Designing a minibinder against a HEPN AbiU2-like protein

A phenylalanine on one of the target's helices offers its ring to a binder, in a site that also holds arginines, glutamates and a loop bearing a tryptophan. The target is a HEPN AbiU2-like domain-containing protein from Nitrobacteraceae, and the binder is a helical miniprotein of 66 residues. All structures and outcomes here are computed predictions, and none comes from an experiment.

Target sequence: MSQTVTPPTAPAPPAFGHELEMFRGEEESAQQYFFGYLATQLVPARNPEVLEKMRETPMFWRTTRYALLMSAFVVLGRIFDQDPKSLHNIDKLMMAVSASIGALSRAGLQQRRVVQGMTPVDAAAYASTKYDLTTDDVRAMRKEVAKWRKVYEATYRDIRHKIFAHKSVSSADADALMAKTNIDEMKEILGFLHALYRSLFQLHSNGLMPDLTPIVFDMPPVTLGWGPSAAAEHMFREAGDLLYGTIDVE

Starting binder: MSKLDKLGFIQFQLNQAEEGKGKTPKQVLVEAFDADPDITTEDLVSHVGMTEKEVEEYFEENKNDR

Computed backbone of the complex, before any changes:
């Protein structure tokens, strides 16, 4: 009966942890760039004293806003890129997830807890209440990725058409139009990417069911003592503190 | 053990601490930083989901280890 070697050890997906780390770095950077850009739009919109101070150095702020926004689109372009030569795009992450269903399963979590020092009985009890990832779940994730890629592509086209190729729109009108037309979609795209990261991290680390509902970033007035740790919220706070610091705000 | 696995286990231990089980949050963080110099405050904020303030509070309580 036992004539053959045991089947391969369940989940040894060498790529998943690395791809998740690379993806986190990219989506974190996109959050930082875009929310830095938003601070330069929203803080002066909410505080005329900051606006007047920024108008003293108009070339710097026009250039900085452009650089931040373009940087956000460069990063998003890398994330959503489907060039086969790309090394660490969202499709590579999804391939790593597909190859790693065993490691992301309930059984994979249980094995990690034993390696981490839990007794087999305690690890089994812990894992018994946790989510068990399926191939259907991965298919649904890929479908959500495809959906949000389309939203990104439409958003970029609109911004490029309205900002980078137009000839008859003043710079003030272009800034207002872009902020009004595309900010909510950009927040939702970034919210989806962050939800994907958090879902995969929490699934692997704690066996929690994935939830790809785009995360809503908290953008309160610049204040001390804040809660969420998302890079978007951190960057918006830091940029806001800098901008309020141009006047006697302390 | 990968950095991701280590960070995930830190979060697991912190969750246990919130339920009154196992080590305290301070013990978890002190041991994590002592055991692995590659774990940073930014790692805890970015991956584990702690606020900067929570991490700073644990460091303030643990100044003698620095």
């Amino acid at each position: 009966m036992s004539q053959t070697v045991t089947p391969p050890t369940a989940p040894a997906p060498p790529a998943f942890g690395h791809e998740l780390e690379m993806f986190r770095g990219e989506e974190e950077s996109a959050q930082q760039y875009f929310f830095g850009y938003l601070a330069t739009q929203l803080v002066p919109a909410r505080n005329p004293e900051v606006l007047e101070k920024m108008r003293e150095t108009p070339m710097f702020w026009r250039t900085t806003r452009y650089a931040l926004l373009m940087s956000a689109f460069v990063v998003l372009g890398r994330i959503f890129d489907q060039d086969p030569k790309s090394l660490h795009n969202i499709d590579k992450l999804m391939m790593a997830v597909s190859a790693s269903i065993g490691a992301l399963s309930r059984a994979g979590l249980q094995q990690r807890r034993v390696v981490q020092g839990m007794t087999p009985v305690d690890a089994a009890a812990y894992a018994s209440t946790k989510y068990d990832l399926t191939t259907d779940d991965v298919r649904a994730m890929r479908k959500e990725v495809a959906k949000w890629r389309k939203v990104y592509e439409a958003t970029y086209r609109d911004i490029r058409h309205k900002i980078f190729a137009h000839k008859s729109v003043s710079s003030a009108d272009a800034d207002a139009l872009m902020a009004k037309t595309n900010i909510d979609e950009m927040k939702e795209i970034l919210g989806f990417l962050h939800a994907l990261y958090r879902s995969l991290f929490q699934l692997h680390s704690n066996g929690l069911m994935p939830d790809l509902t785009p995360i809503v970033f908290d953008m309160p007035p610049v204040t001390l003592g804040w809660g969420p740790s998302a890079a978007a919220e951190h960057m918006f706070r830091e940029a806001g503190d800098l901008l309020y610091g141009t006047i006697d705000v302390e | 053990m990968s950095k991701l696995d280590k960070l995930g286990f830190i979060q697991f231990q912190l969750n246990q601490a919130e339920e009154g089980k196992g080590k305290t949050p301070k013990q978890v963080l002190v041991e994590a930083f002592d055991a692995d110099p590659d774990i940073t405050t930014e790692d805890l904020v970015s991956h584990v989901g702690m606020t900067e303030k929570e991490v700073e509070e644990y460091f303030e309580e643990n100044k003698n280890d620095r």

At the start, binder residues Leu4 and Leu7 in helix 1 and His47 in helix 3 gather around that ring, the target's Phe201. Each candidate makes substitutions in the baseline, the best binder so far, and is compared with it.

1. Could Asp5Thr/Phe12Arg/Ser46Arg cost the binder some of its grip on the target? Yes, the predicted grip loosens, and the starting design remains the baseline. In that design, binder Asp5 hydrogen-bonds to target His204, binder Phe12 rests against target Arg113, Met118 and Tyr126, and binder Ser46 hydrogen-bonds to target Arg24 and Glu28. The candidate cannot be placed reliably, so its contacts are unknown. An arginine at position 12 may be repelled by target Arg113, but no single substitution can be blamed.

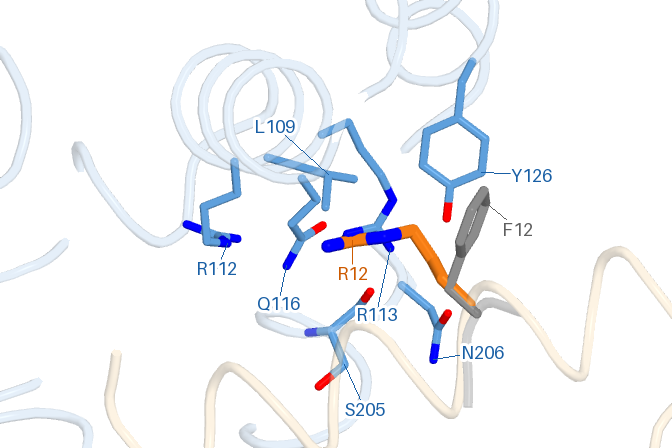
Phe12Arg is overlaid on the earlier design's pose near target Arg112, Arg113 and Tyr126, with the old side chain gray, the new one orange and target residues blue. Throughout, dashed lines are the polar contacts of just the one model drawn; only those that persist from model to model count as bonds in the text.

2. Up, down or flat: how does Leu4His/His47Phe/Glu52Ile affect predicted binding? Down, so the baseline stands. Binder Leu4 normally nestles among target Phe16, Gly17, Leu20, Phe201 and His204, a largely nonpolar patch that probably suits histidine less well. Phenylalanine cannot make binder His47's hydrogen bond to target Tyr197, and isoleucine cannot make the salt bridge from Glu52, in binder helix 4, to target Arg237. Any of these could matter, since the candidate has no dependable modelled position.

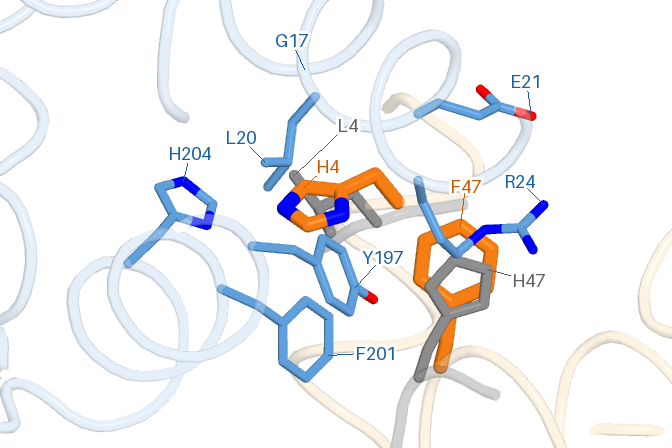
Leu4His and His47Phe are shown with target Leu20, Tyr197, Phe201 and His204.

3. Does Gln11Asp/Val48Arg raise predicted binding? It does, and this candidate becomes the baseline. In binder helix 1, Asp11 keeps the glutamine's hydrogen bonds to target Gln202 and Asn206 and also meets Phe201. In helix 3, Val48 only grazes target Phe201, and the arginine replacing it finds no lasting partner. Nearby, binder Ser46 gains hydrogen bonding and packing with target Arg24, while binder His47 loses its packing there. The shorter side chain at position 11 may fit more snugly, though neither substitution is tested alone.

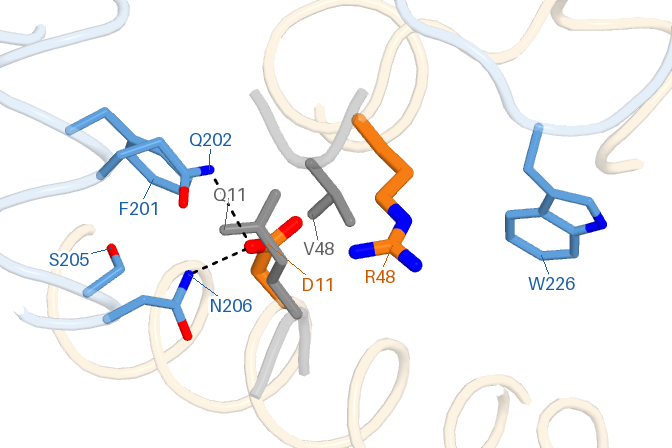
Gln11Asp and Val48Arg are shown with target Phe201, Gln202, Asn206 and Trp226.

4. Could Phe12Tyr/Val30Leu weaken the binder's hold? No, the predicted hold stays about as before, and the baseline is unchanged. Binder Tyr12 lies against target Arg113, Met118 and Tyr126 just as phenylalanine does, suggesting that there is room for the added hydroxyl. Position 30, in binder helix 2, makes no sustained contact with either side chain.

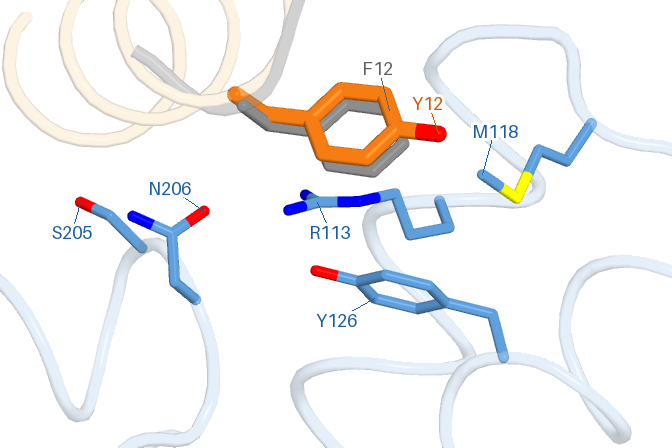
Phe12Tyr is shown beside target Arg113, Met118 and Tyr126.

5. Does Phe9Leu/Phe12Tyr/Glu54Gln send computed binding up, down or nowhere? Down, and the candidate is set aside. In binder helix 1, Phe9 now spans target Arg113 and Gln116, whereas leucine reaches only Gln116. Binder Tyr12 keeps the partners of Phe12, and position 54 in helix 4 merely brushes a target loop before and after. Aromatic rings lie well against arginine, so losing that contact at position 9 is a plausible cost.

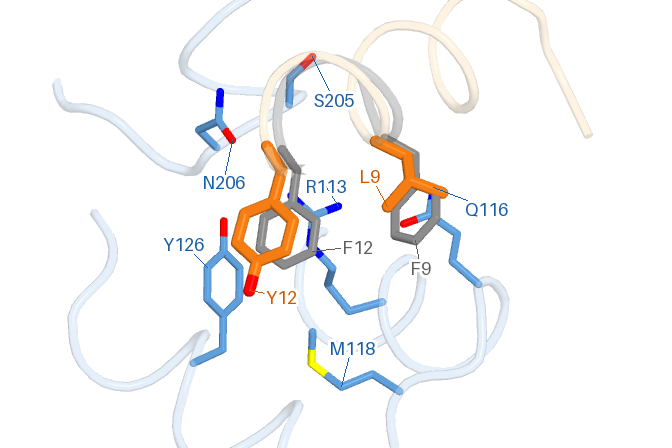
Phe9Leu and Phe12Tyr are shown with target Arg113, Gln116, Met118 and Tyr126.

6. Does Phe9Leu/Val30Leu raise modelled binding? It doesn't; it lowers it, and the baseline stays. Binder Leu9 again keeps target Gln116 and lets go of Arg113, while binder Leu30 has no stable contact. Because Val30Leu is also part of the neutral candidate 4, suspicion falls mainly on Phe9Leu.

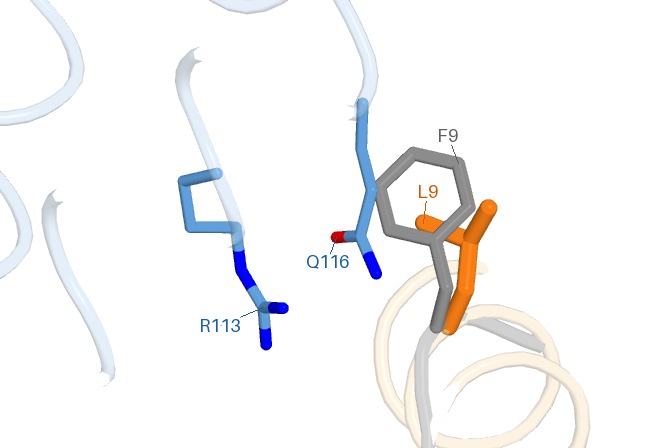
Phe9Leu is shown beside target Arg113 and Gln116.

7. Could Phe9Leu/Phe12Tyr/Asp43Tyr cost the binder some grip? No, the predicted grip tightens greatly, and all three substitutions enter the baseline. Binder Leu9 still touches only target Gln116, and binder Tyr12 holds target Arg113 and Tyr126 but leaves Met118. Position 43, in helix 3, has no persistent contact as aspartate or tyrosine. Elsewhere, binder Lys3 gains packing and a salt bridge with target Glu21, though it also nears the positive Arg24, and binder Asp5 loses its hydrogen bond to target His204. Comparison with candidate 5 points toward Asp43Tyr, although the two also differ at position 54. Removing a negative charge near target Glu21 may help, but the direct contacts do not explain so large a gain.

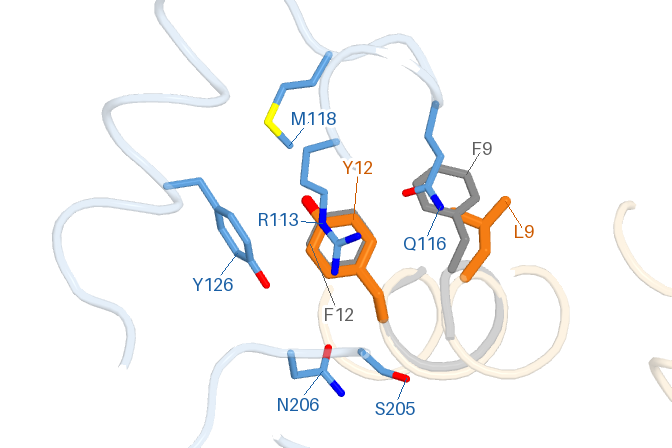
Phe9Leu and Phe12Tyr are shown among target Arg113, Gln116, Met118 and Tyr126.

8. Up, down or flat: what does Tyr12Phe/Val30Leu/Tyr43Glu do to predicted binding? Far down, so nothing is carried forward. Binder Phe12 regains target Met118, and binder Leu30 remains without a partner. Binder Glu43 brings a negative charge close to target Glu21, and binder Lys3 stops packing against that glutamate. Since the exchanges at positions 12 and 30 make little difference in candidate 4, repulsion from position 43 is the likeliest cause.

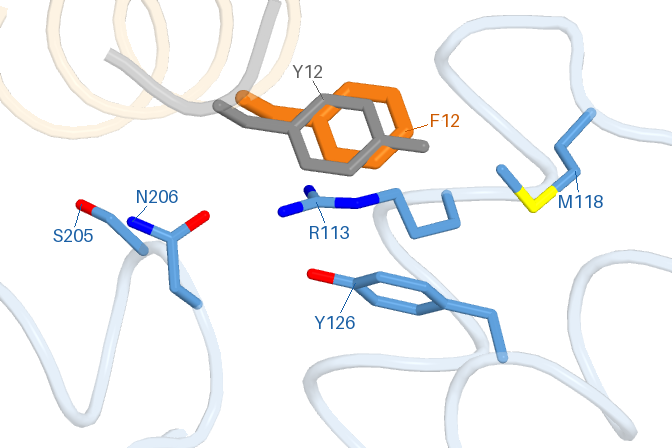
Tyr12Phe is shown with target Arg113, Met118 and Tyr126.

9. Does Tyr12Glu/Ser46Gln/His47Thr raise expected binding? It doesn't; it lowers it sharply, and the baseline holds. No trustworthy arrangement emerges for this complex. The substitutions remove the binder ring that lies on target Arg113 and Tyr126, the serine that hydrogen-bonds to target Arg24, and the histidine that engages target Tyr197 and Phe201. Losing the rings probably strips away important packing, though the effects cannot be separated.

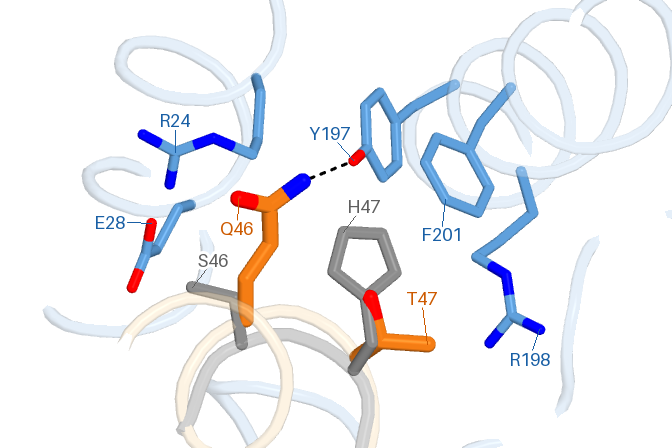
Ser46Gln and His47Thr are shown with target Arg24, Glu28, Tyr197 and Phe201.

10. Could Lys3Leu/Glu42Phe loosen the binder's grip? No, the computed grip is much the same, and the baseline is kept. In binder helix 1, Leu3 still leans on target Glu21 but has no salt bridge to it. In helix 3, Phe42 likewise touches target Arg24 without the glutamate's salt bridge, and binder Ser46 loses its hydrogen bond to that arginine. Each original residue also sits near a like charge, Lys3 by target Arg24 and Glu42 by target Glu21, so lost attraction and relieved repulsion may roughly cancel.

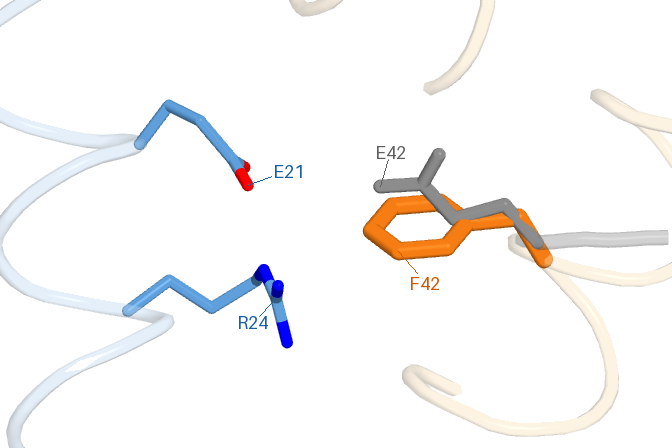
Glu42Phe is shown beside target Glu21 and Arg24.

11. Is predicted binding up, down or flat with Pro25Ile/Ser46Arg/Glu54Gln? Up, and this candidate becomes the baseline. In binder helix 2, Ile25 settles against target Trp226, where proline has no lasting contact. Binder Arg46 forms salt bridges with target Glu21 and Glu28 and has a backbone hydrogen bond with Arg24, despite their like charges. Binder position 54 stays out of steady contact. Both the nonpolar packing and the charge pairing could contribute. Ser46Arg also appears in the poorer candidate 1, so it does not guarantee a gain.

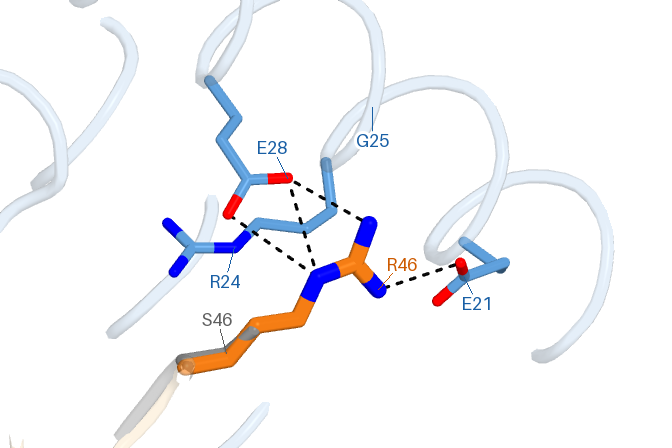
Ser46Arg is shown with target Glu21, Arg24, Gly25 and Glu28.

12. Could Lys3Arg/Leu4Phe/Glu42Asp cost the binder some of its hold? Yes, the modelled hold weakens, and the baseline remains. Binder Arg3 keeps the salt bridge to target Glu21 but loses the packing and approaches the positive Arg24. Binder Phe4 retains leucine's partners and adds target Glu21, while binder Asp42, still near that glutamate, gains a salt bridge to target Arg24. Meanwhile binder Arg46 loses its bridge to target Glu21 and its backbone hydrogen bond with Arg24. The bulkier ring or the rearranged charges may disturb this network.

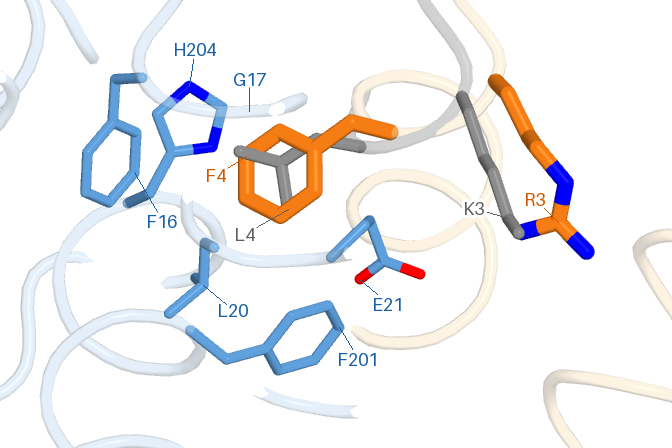
Lys3Arg and Leu4Phe are shown with target Phe16, Leu20, Glu21, Phe201 and His204.

13. Does Tyr12Trp/Arg46Gln raise predicted binding? It doesn't; it lowers it, and neither substitution is kept. Binder Trp12 covers target Arg113 and Tyr126 and extends to Met118. Binder Gln46 simply rests against target Arg24, giving up the salt bridges to Glu21 and Glu28. The missing charge is the more evident explanation, although a cost from the larger ring cannot be excluded.

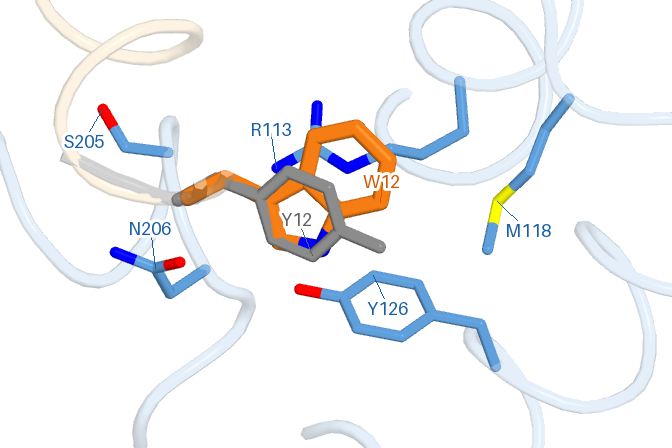
Tyr12Trp is shown beside target Arg113, Met118 and Tyr126.

14. Up, down or flat: where does Lys3Leu/Asp11Glu/Arg46His take computed binding? Steeply down, leaving the baseline in place. Binder Leu3 forfeits the salt bridge to target Glu21, and the longer Glu11 keeps target Phe201 and Gln202 but misses Asn206. Binder His46 touches and hydrogen-bonds to target Arg24 and Glu28, without arginine's salt bridges. Lys3Leu is tolerated in candidate 10, but there binder Glu42 is removed too. Here that acid remains near target Glu21 while the positive partners vanish, which may add to any cost at position 11.

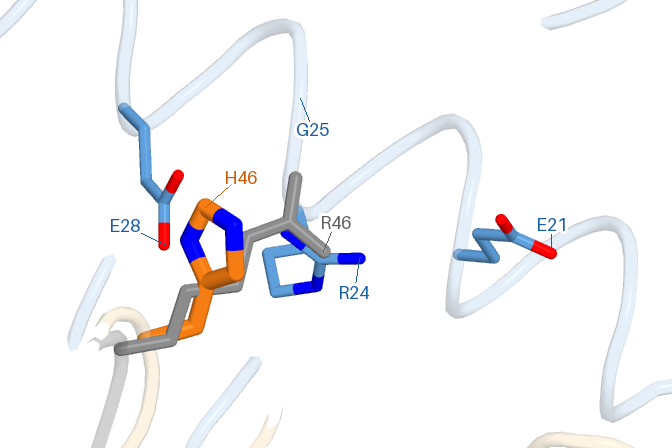
Arg46His is shown with target Glu21, Arg24, Gly25 and Glu28.

15. Does Leu7Phe/Asn15Ser/Ala35Arg strengthen predicted binding? It doesn't; it weakens it greatly, and the baseline stands. Binder position 7 contacts target Phe201 as either leucine or phenylalanine, position 15 only skims target Asn206 in both forms, and position 35 in helix 2 has no regular partner. Binder Arg46 loses its backbone hydrogen bond with target Arg24, while binder Asp5 regains its bond to target His204. These contacts do not account for the size of the drop, though crowding by the ring at position 7 is a possibility.

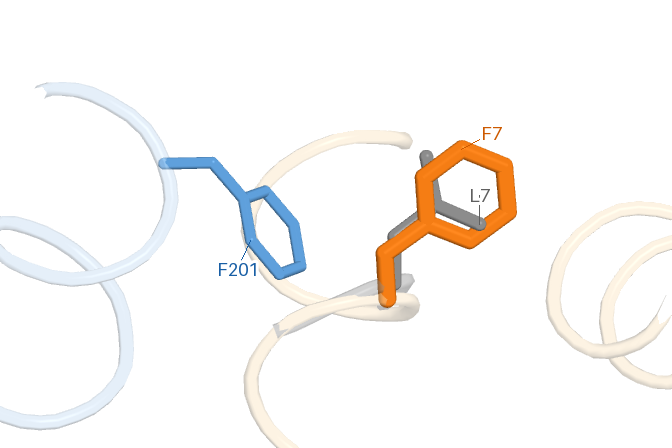
Leu7Phe is shown beside target Phe201.

16. Could Thr41Ser/Glu57Lys cost the binder any grip? No, the predicted grip stays about as before, and the baseline is retained. Neither position 41 in binder helix 3 nor position 57 in helix 4 holds on to the target before or after, which probably explains why even a charge reversal matters so little.

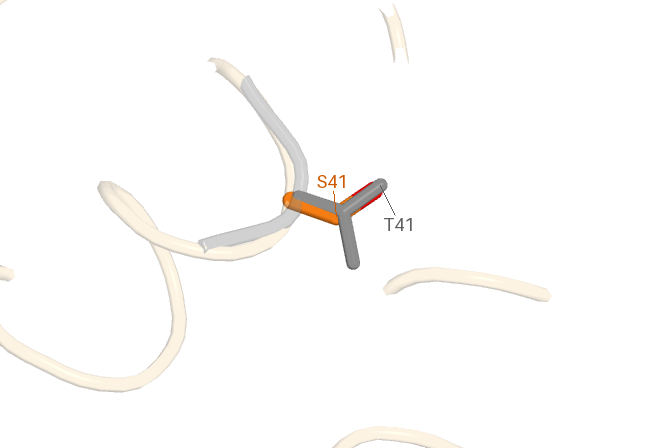
Thr41Ser is shown with no target residue near enough to draw.

The best design overall is candidate 11, which is predicted to bind far better than the start and has a confidently modelled interface. It carries Phe9Leu/Gln11Asp/Phe12Tyr/Pro25Ile/Asp43Tyr/Ser46Arg/Val48Arg/Glu54Gln.

Final binder: MSKLDKLGLIDYQLNQAEEGKGKTIKQVLVEAFDADPDITTEYLVRHRGMTEKQVEEYFEENKNDR

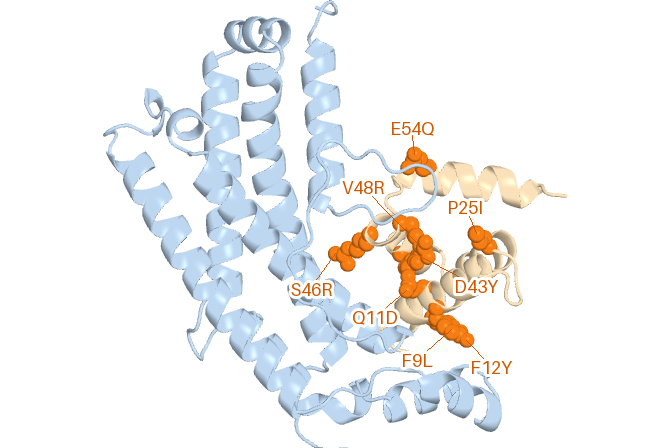
The whole final complex is shown with the target pale blue, the binder pale orange and side chains that differ from the start as orange spheres.

What does this target want from a binder? Around target Phe201, the predictions favor leucines at binder positions 4 and 7, a histidine at 47 that also hydrogen-bonds to target Tyr197, and a short aspartate at 11 that reaches target Gln202 and Asn206. They favor phenylalanine or tyrosine at binder position 12, against target Arg113 and Tyr126. Target Glu21 and Glu28 appear best served by arginine at binder position 46, with Lys3 also pairing with the former. Target Trp226 is met by the binder's nonpolar Ile25, Leu29, Leu44 and Met50, together with Arg48. Binder Leu9 and Gln54 travel with successful candidates but show no benefit of their own, and phenylalanine may be preferable at position 9.

The predictions disfavor an acid at binder position 43, a charged residue at 12, larger rings in place of the leucines at 4 and 7, and the loss of Arg46 or His47. Each of these preferences is inferred from substitutions made in groups.